# Reading a nanobody interface with a CENP-V/GFA domain protein

The target is a bacterial CENP-V/GFA domain-containing protein, possibly a single domain of it. The site is made mostly of strands and loops.

Target sequence: MTKKTYHGSCHCGAVAFEARIDFDKGTTRCNCSICTKSRFWFAIVPPEDFKVEKGEDQLSDYSWIPPRKSESHLRYRFCKTCGVRTFAEGNGAKFYAVSIAALDGIEQDADQLAKSLKFNDGRHDDLKHAPADTRLL

Starting nanobody (VHH), 119 residues: EVKLVESGGGLVQPGGSLRLSCAASGFTFSSYSMGWYRQTPGKQRDLVADILTSGRTYYGDSVKGRFTISRDNTKNTVYLQMNSLKPEDTAVYYCARFEIEDNQLELYWGQGTQVTVSS

Co-folded model of the target and the binder:
Amino acid sequence: MTKKTYHGSCHCGAVAFEARIDFDKGTTRCNCSICTKSRFWFAIVPPEDFKVEKGEDQLSDYSWIPPRKSESHLRYRFCKTCGVRTFAEGNGAKFYAVSIAALDGIEQDADQLAKSLKFNDGRHDDLKHAPADTRLL
Amino acid sequence: EVKLVESGGGLVQPGGSLRLSCAASGFTFSSYSMGWYRQTPGKQRDLVADILTSGRTYYGDSVKGRFTISRDNTKNTVYLQMNSLKPEDTAVYYCARFEIEDNQLELYWGQGTQVTVSS
């Protein structure tokens, strides 16, 4: 399956973006603390496949330095009005983690999206294997 | 078939200059971000420079101000201009193309070209 263009937004409409995504490349839910608290389900795209269309100045961000790291590698972007997390910027904009929940019009691709899901054991920095328990992810 | 072919490596004295080229084929070159990475024996490949499709560039700390990455979309080629070369720049230099695999940013590598800086 090839890349498709998706449009996404926050809830209040102040922020909108475009992403080209191939769900055959996978999507992720993770048990790390930030993903657990935010319910972040995401697809990774390269920078050429991502563009903020509206409301760049309406975004705020959150970053933190995980206990085993010397710096943050992700900048989580959310609408400063409604609080919806729309995407994260990785490694100084070398990639984007796009929130699946923020995308519009994905119902036609629901079967492919369900097959795309991978679970990561981010508490143990294991991006290749699912945690033993995924029931709350 | 995706191909990345590096050239321009060789032996150079400290303080010298060298220009590397990476000829790309088998894909729409202008649609991909590219980079140069280097590896010394027994170590991981380290970032030298990235160039995004937008033209935005990134450099490793040890090469900032000395190396310049550029691209020519009409020739499907990425360049690395290396100035003020030091012995610690000795490595195999790899051209790389950005791609997404298993929902992670990954790099597709060329075969590499050797750069040796010694007096």

Numbering runs sequentially along each chain and follows no antibody scheme. Every structure and every effect on binding here is a computational judgment of a predicted interface, with nothing measured.

In the starting model, the binder's CDR3 loop lies against target Lys25 to Thr28 and Phe42 to Pro46, while CDR2 meets target Pro47, Glu48, Gly92 and Lys94. Each variant is made from, and ranked against, the baseline: the best design so far.

## CDR3 and the edge of CDR2

Is changing binder Glu101 to Lys predicted to weaken binding? Yes, it is. In this baseline, the CDR3 glutamate forms a salt bridge with target Lys25. The variant cannot be placed reliably, but trading that attraction for two neighboring positive charges is a plausible cause. Glu101 stays.

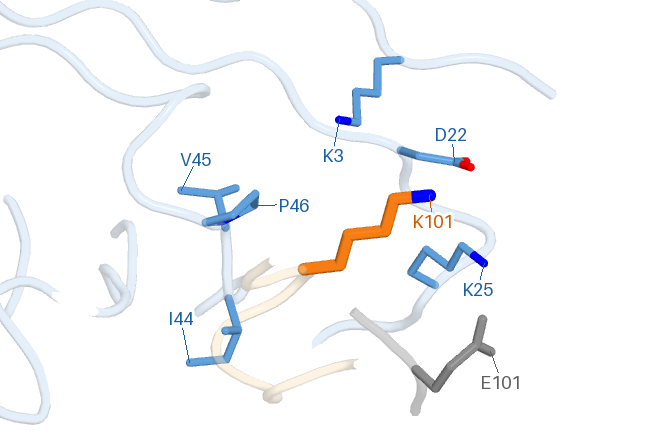
Binder Glu101 to Lys, overlaid on the baseline pose near target Asp22, Lys25 and Ile44, with the old side chain gray, the new one orange and target residues blue. These views use one predicted model apiece and draw its polar contacts as dashes; a bond that most other predictions lack is treated as absent in the text.

Does the variant with binder Leu107 to Tyr outperform the baseline in predicted binding? No, it underperforms and is set aside. Leu107, in CDR3, has no consistent contact with the target, and the tyrosine variant has no dependable pose, so the contacts do not explain the loss.

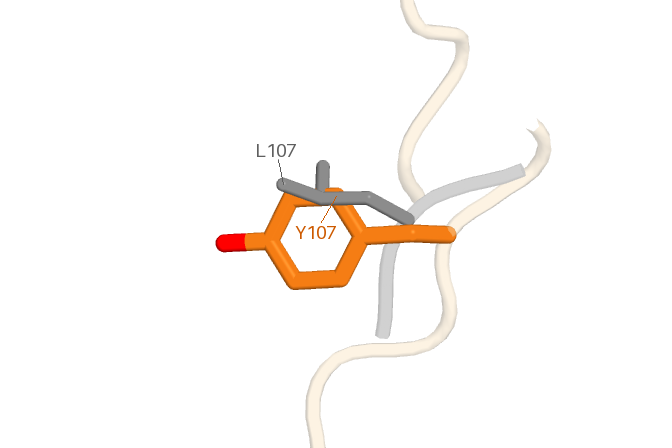
Binder Leu107 to Tyr on the baseline pose, with no target residue near enough to draw.

Do binder Thr53 to Ser and Leu107 to Tyr together damage modelled binding? They do; it suffers, and neither is kept. Thr53, in CDR2, rests against target Glu48, and serine would offer one methyl group less. The variant's placement is uncertain, however, and Tyr107 alone already hurts this baseline, so serine cannot be singled out.

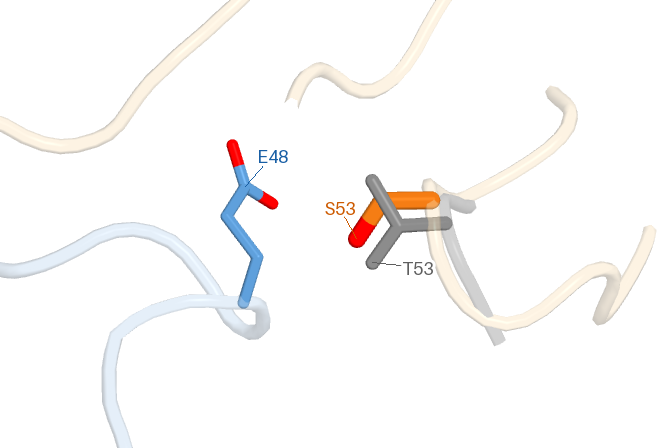
Binder Thr53 to Ser on the baseline pose, beside target Glu48.

With Asn103 to Trp and Leu105 to Met, is the binder expected to hold the target more tightly? No; predicted binding is far weaker, and the baseline stands. Binder Asn103 hydrogen-bonds to target Thr28 and the backbone of Phe42 and Ile44, while binder Leu105 lies against target Lys94 and Phe95. No reliable pose emerges for the variant. A bulky indole probably cannot reproduce the small amide's bonds, though this pair does not separate the two effects.

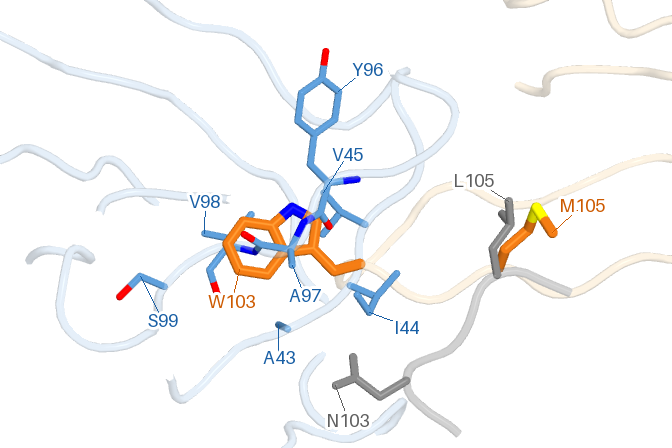
Binder Asn103 to Trp and Leu105 to Met on the baseline pose, near target Ala43, Ile44, Val45 and Tyr96.

## Around target Lys94 and Leu127

Does changing binder Leu52 to Phe weaken predicted binding? No, it strengthens it greatly, and this variant becomes the baseline. In CDR2, Leu52 touches target Pro47, whereas Phe52 lies against target Lys94 in a shifted pose. A flat ring plausibly suits the lysine's long hydrocarbon stem.

The shift also brings in the binder's framework: Tyr37 hydrogen-bonds to target Lys94, and binder Lys43 and Gln44 meet target Arg68. Binder Ser33 and Thr53 let go of target Glu48, and binder Tyr58 loses its hydrogen bond to target Gly92. The gain may reflect this whole rearrangement.

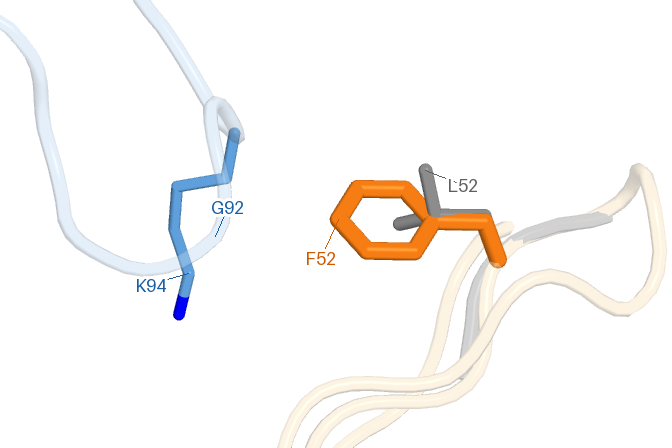
Binder Leu52 to Phe near target Gly92 and Lys94, with the old binder overlaid on the new pose.

Is it fair to say that binder Gln104 to Leu outperforms the new baseline? No; it is predicted to bind far less well, and Gln104 stays. This CDR3 glutamine rests on target Leu127, which might seem a natural partner for leucine. The variant has no trustworthy pose, and the old contact does not account for the drop.

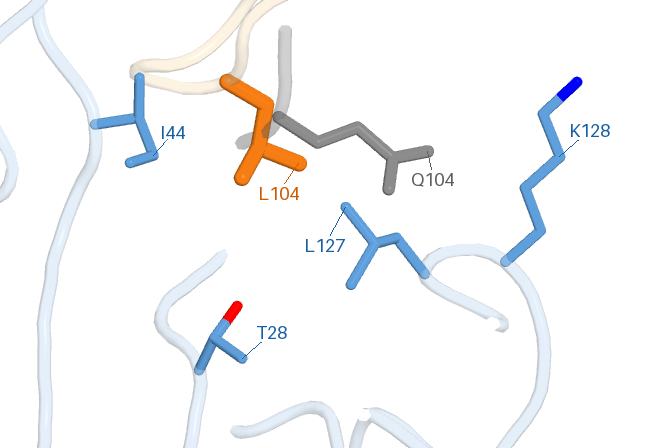
Binder Gln104 to Leu on the baseline pose, near target Thr28, Ile44, Leu127 and Lys128.

Does binder Leu107 to Tyr damage computed binding on this baseline? It doesn't; it improves it, and Tyr107 is carried forward. Where leucine has no lasting contact, tyrosine hydrogen-bonds to target Lys94. Elsewhere, binder Ile100 loses touch with target Phe95, and binder Asp61 approaches the like-charged target Glu71. The same substitution hurts the starting design, which suggests that the pose adopted with Phe52 puts the lysine within the hydroxyl's reach.

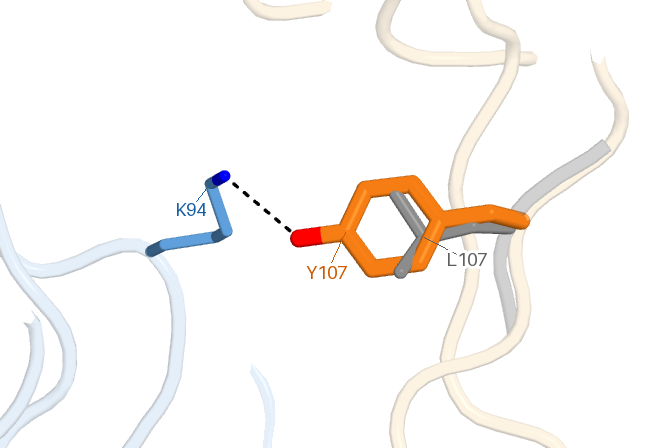
Binder Leu107 to Tyr beside target Lys94.

Do Phe52 to Ile and Phe98 to Asn give a binder predicted to bind more tightly? No, one predicted to bind far more weakly, so both phenylalanines stay. In the baseline, both rings, from CDR2 and CDR3 respectively, press against target Lys94. The variant cannot be positioned with confidence. Losing the aromatic surfaces around the lysine is a likely cause, with each substitution's share unknown.

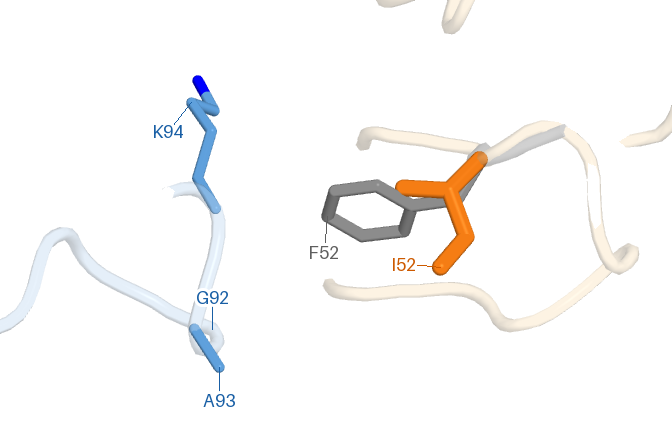
Binder Phe52 to Ile on the baseline pose, near target Gly92, Ala93 and Lys94.

## The target's strands and Gly92 loop

Are binder Arg56 to His and Asn103 to Val expected to weaken binding? Yes, severely, and neither is kept. Arg56, in CDR2, hydrogen-bonds to the backbone of target Gly92 and Ala93, while Asn103 bonds to the target's strands. Histidine has less reach, and valine's side chain cannot form hydrogen bonds. Either could matter, and the variant yields no dependable pose to inspect.

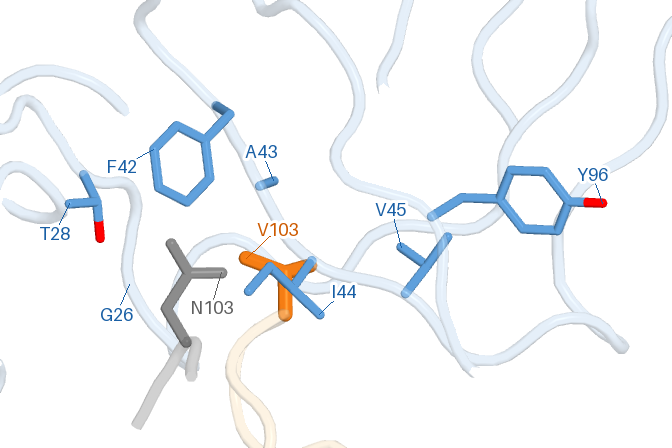
Binder Asn103 to Val on the baseline pose, near target Gly26, Thr28, Phe42 and Ile44.

Does the variant with binder Ser33 to Thr and Glu101 to Lys outperform the baseline? It does in predicted binding, and both substitutions are carried forward. In CDR1, Ser33 has no stable contact by now, while Thr33 just grazes target Lys94. Neither glutamate nor lysine at binder position 101 steadily touches the target, so the charge reversal no longer costs a salt bridge.

Elsewhere, binder Asp50 settles against target Lys94, and binder Ser62 and Gln104 gain hydrogen bonds to target Glu71 and Asn120, respectively. Binder Arg56 loses its bond to target Ala93, and binder Leu105 leaves target Lys94. Neither substitution can take the credit alone.

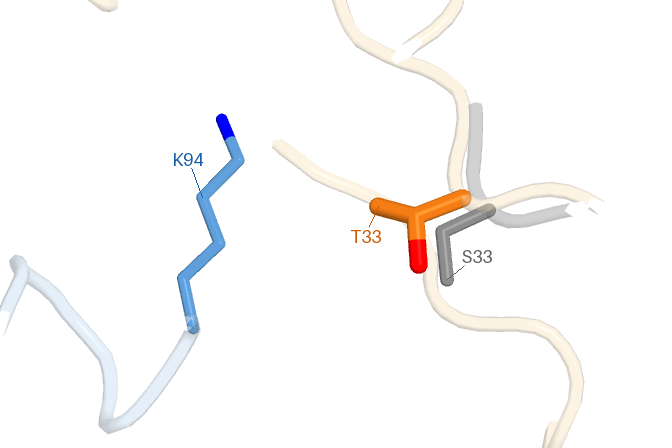
Binder Ser33 to Thr beside target Lys94.

Does binder Leu105 to Asp damage modelled binding? It does, badly, and Leu105 stays. This CDR3 leucine sits on a hydrophobic patch formed by target Ile44 and Phe95. The variant's pose is unresolved, but burying a carboxylate there would probably strip it of water without supplying a polar partner.

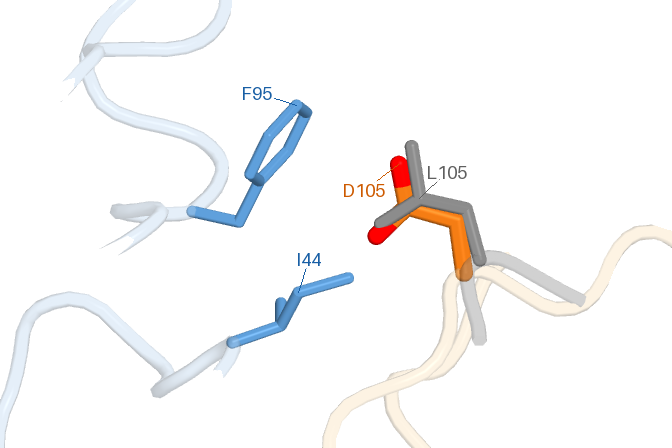
Binder Leu105 to Asp on the baseline pose, beside target Ile44 and Phe95.

With Phe52 to Tyr and Tyr58 to Met, is the binder predicted to grip more tightly? No; computed binding is much weaker, and the pair is dropped. Binder Phe52 lies along target Lys94, whereas Tyr52 bonds to that residue's backbone and rests on target Pro47 and Glu48. Binder Tyr58 covers target Asn91 and Gly92, but Met58 only brushes that loop.

Binder Tyr107 also loses its hydrogen bond to target Lys94, and binder Asp61 moves away from target Glu71. Looser packing around the lysine and its adjoining loop may explain the result, though neither substitution is isolated.

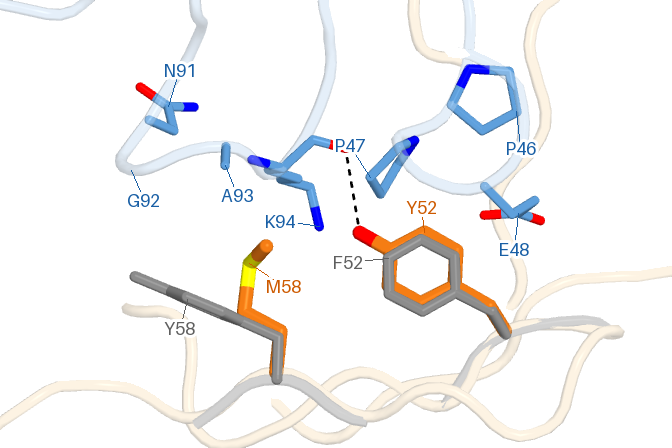
Binder Phe52 to Tyr and Tyr58 to Met near target Pro47, Glu48, Gly92 and Lys94, with the old binder overlaid on the new pose.

## The tip of CDR3

Does binder Gln104 to Leu weaken predicted binding on the present baseline? No, it looks unaffected, and the baseline keeps Gln104. Leucine preserves the packing against target Leu127 but gives up hydrogen bonds to target Asn120 and the Leu127 backbone, so those bonds appear dispensable here. The contacts do not explain why the same substitution costs so much on the earlier baseline.

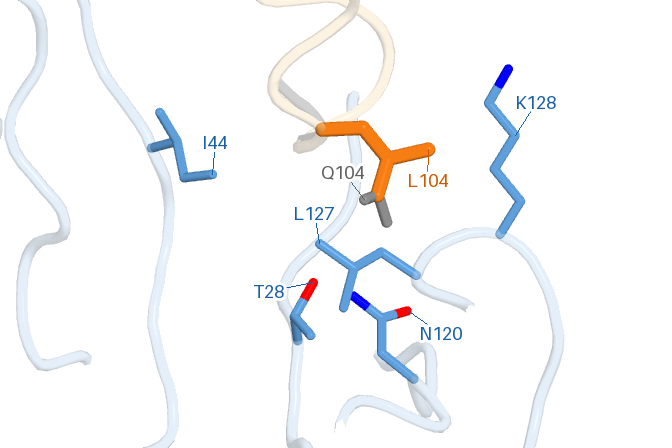
Binder Gln104 to Leu near target Asn120, Leu127 and Lys128.

Can binder Asn103 to Trp, on its own, be said to outperform the baseline? No; its predicted binding falls far short, and Asn103 stays. Besides making side-chain hydrogen bonds, the asparagine fits against target Gly26, Ala43 and Ile44 and pairs backbone to backbone with target Lys25. The variant has no reliable placement. This isolated substitution supports the inference that the spot needs a small polar side chain.

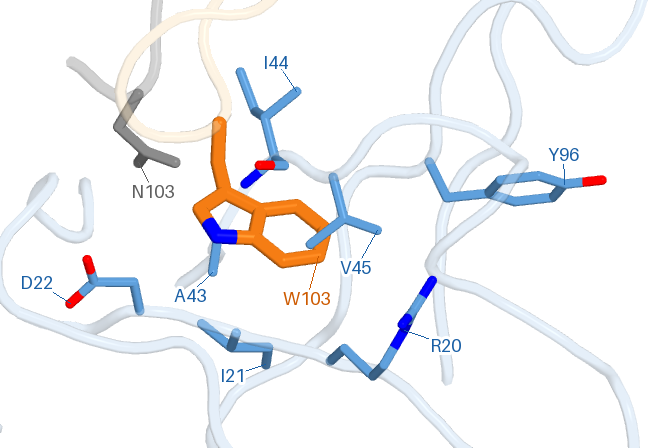
Binder Asn103 to Trp on the baseline pose, near target Ala43, Ile44, Val45 and Tyr96.

Is binder Asp102 to Asn expected to damage binding? It isn't; modelled binding is stable, and the baseline keeps Asp102. Both side chains only skim target Lys25 and Lys118, so the negative charge seems to contribute little despite the nearby lysines.

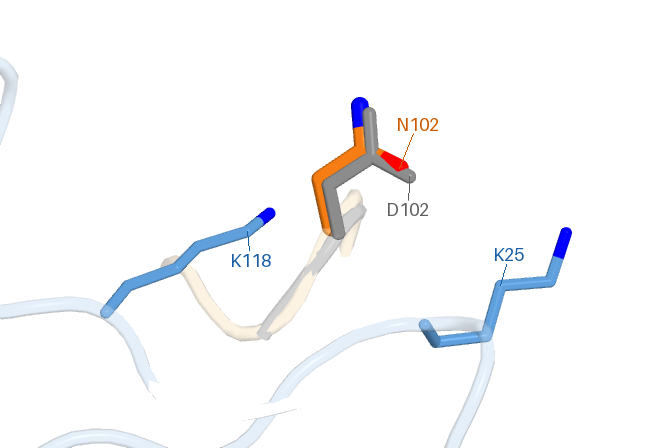
Binder Asp102 to Asn near target Lys25 and Lys118.

Does changing binder Lys101 to Tyr tighten predicted binding? No; it becomes far weaker, and Lys101 stays. The lysine has no regular partner on the target, while tyrosine makes glancing contact with target Lys94 in a shifted pose. Binder Arg45 and Asp46 lose contacts with target Lys69, and binder Asp50 loses its packing against target Lys94. The cost probably comes from this wider displacement.

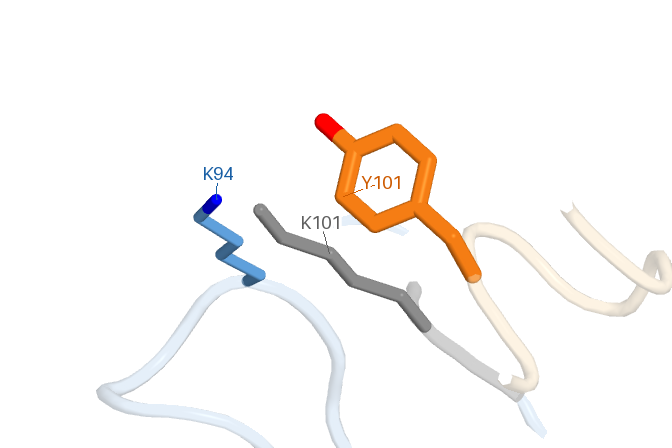
Binder Lys101 to Tyr near target Lys94, with the old binder overlaid on the new pose.

## The whole interface

The best design overall carries Ser33 to Thr, Leu52 to Phe, Glu101 to Lys and Leu107 to Tyr. It ranks far above the starting design, and its interface is predicted with confidence.

Its sequence: EVKLVESGGGLVQPGGSLRLSCAASGFTFSSYTMGWYRQTPGKQRDLVADIFTSGRTYYGDSVKGRFTISRDNTKNTVYLQMNSLKPEDTAVYYCARFEIKDNQLEYYWGQGTQVTVSS

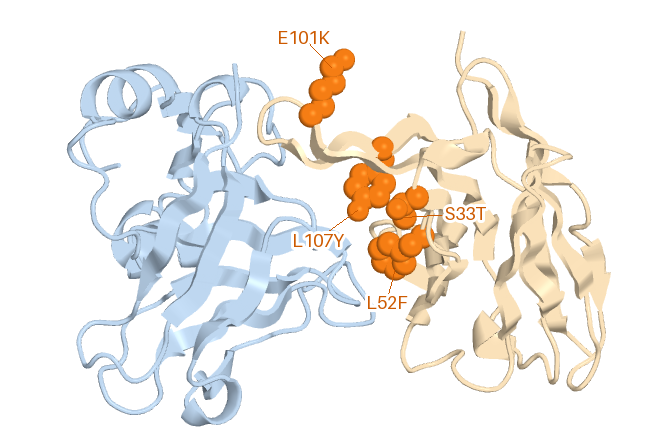
The whole final complex, with the target pale blue, the binder pale orange and side chains that differ from the start as orange spheres.

The predictions favor a binder that surrounds target Lys94, with aromatic packing from its Phe52 and Phe98, hydrogen bonds from its Tyr37 and Tyr107, and a salt bridge from its Asp50. Tyr107 helps only once Phe52 is present. Against the target's strands, they favor a small amide at binder position 103, flanked by hydrophobic Ile100 and Leu105. Binder Arg56 and Tyr58 cover the target's Gly92 loop, while polar framework residues 43 to 46, 61 and 62 meet target Arg68 to Glu71, although none of these is tested alone.

The predictions disfavor tryptophan at binder position 103, aspartate at 105, tyrosine at 101, and the paired substitutions that disturb the rings at 52, 58 and 98. Position 102 tolerates losing its charge. Lysine at 101 and leucine at 104 are acceptable on some baselines only, so each is best judged in the design that will carry it.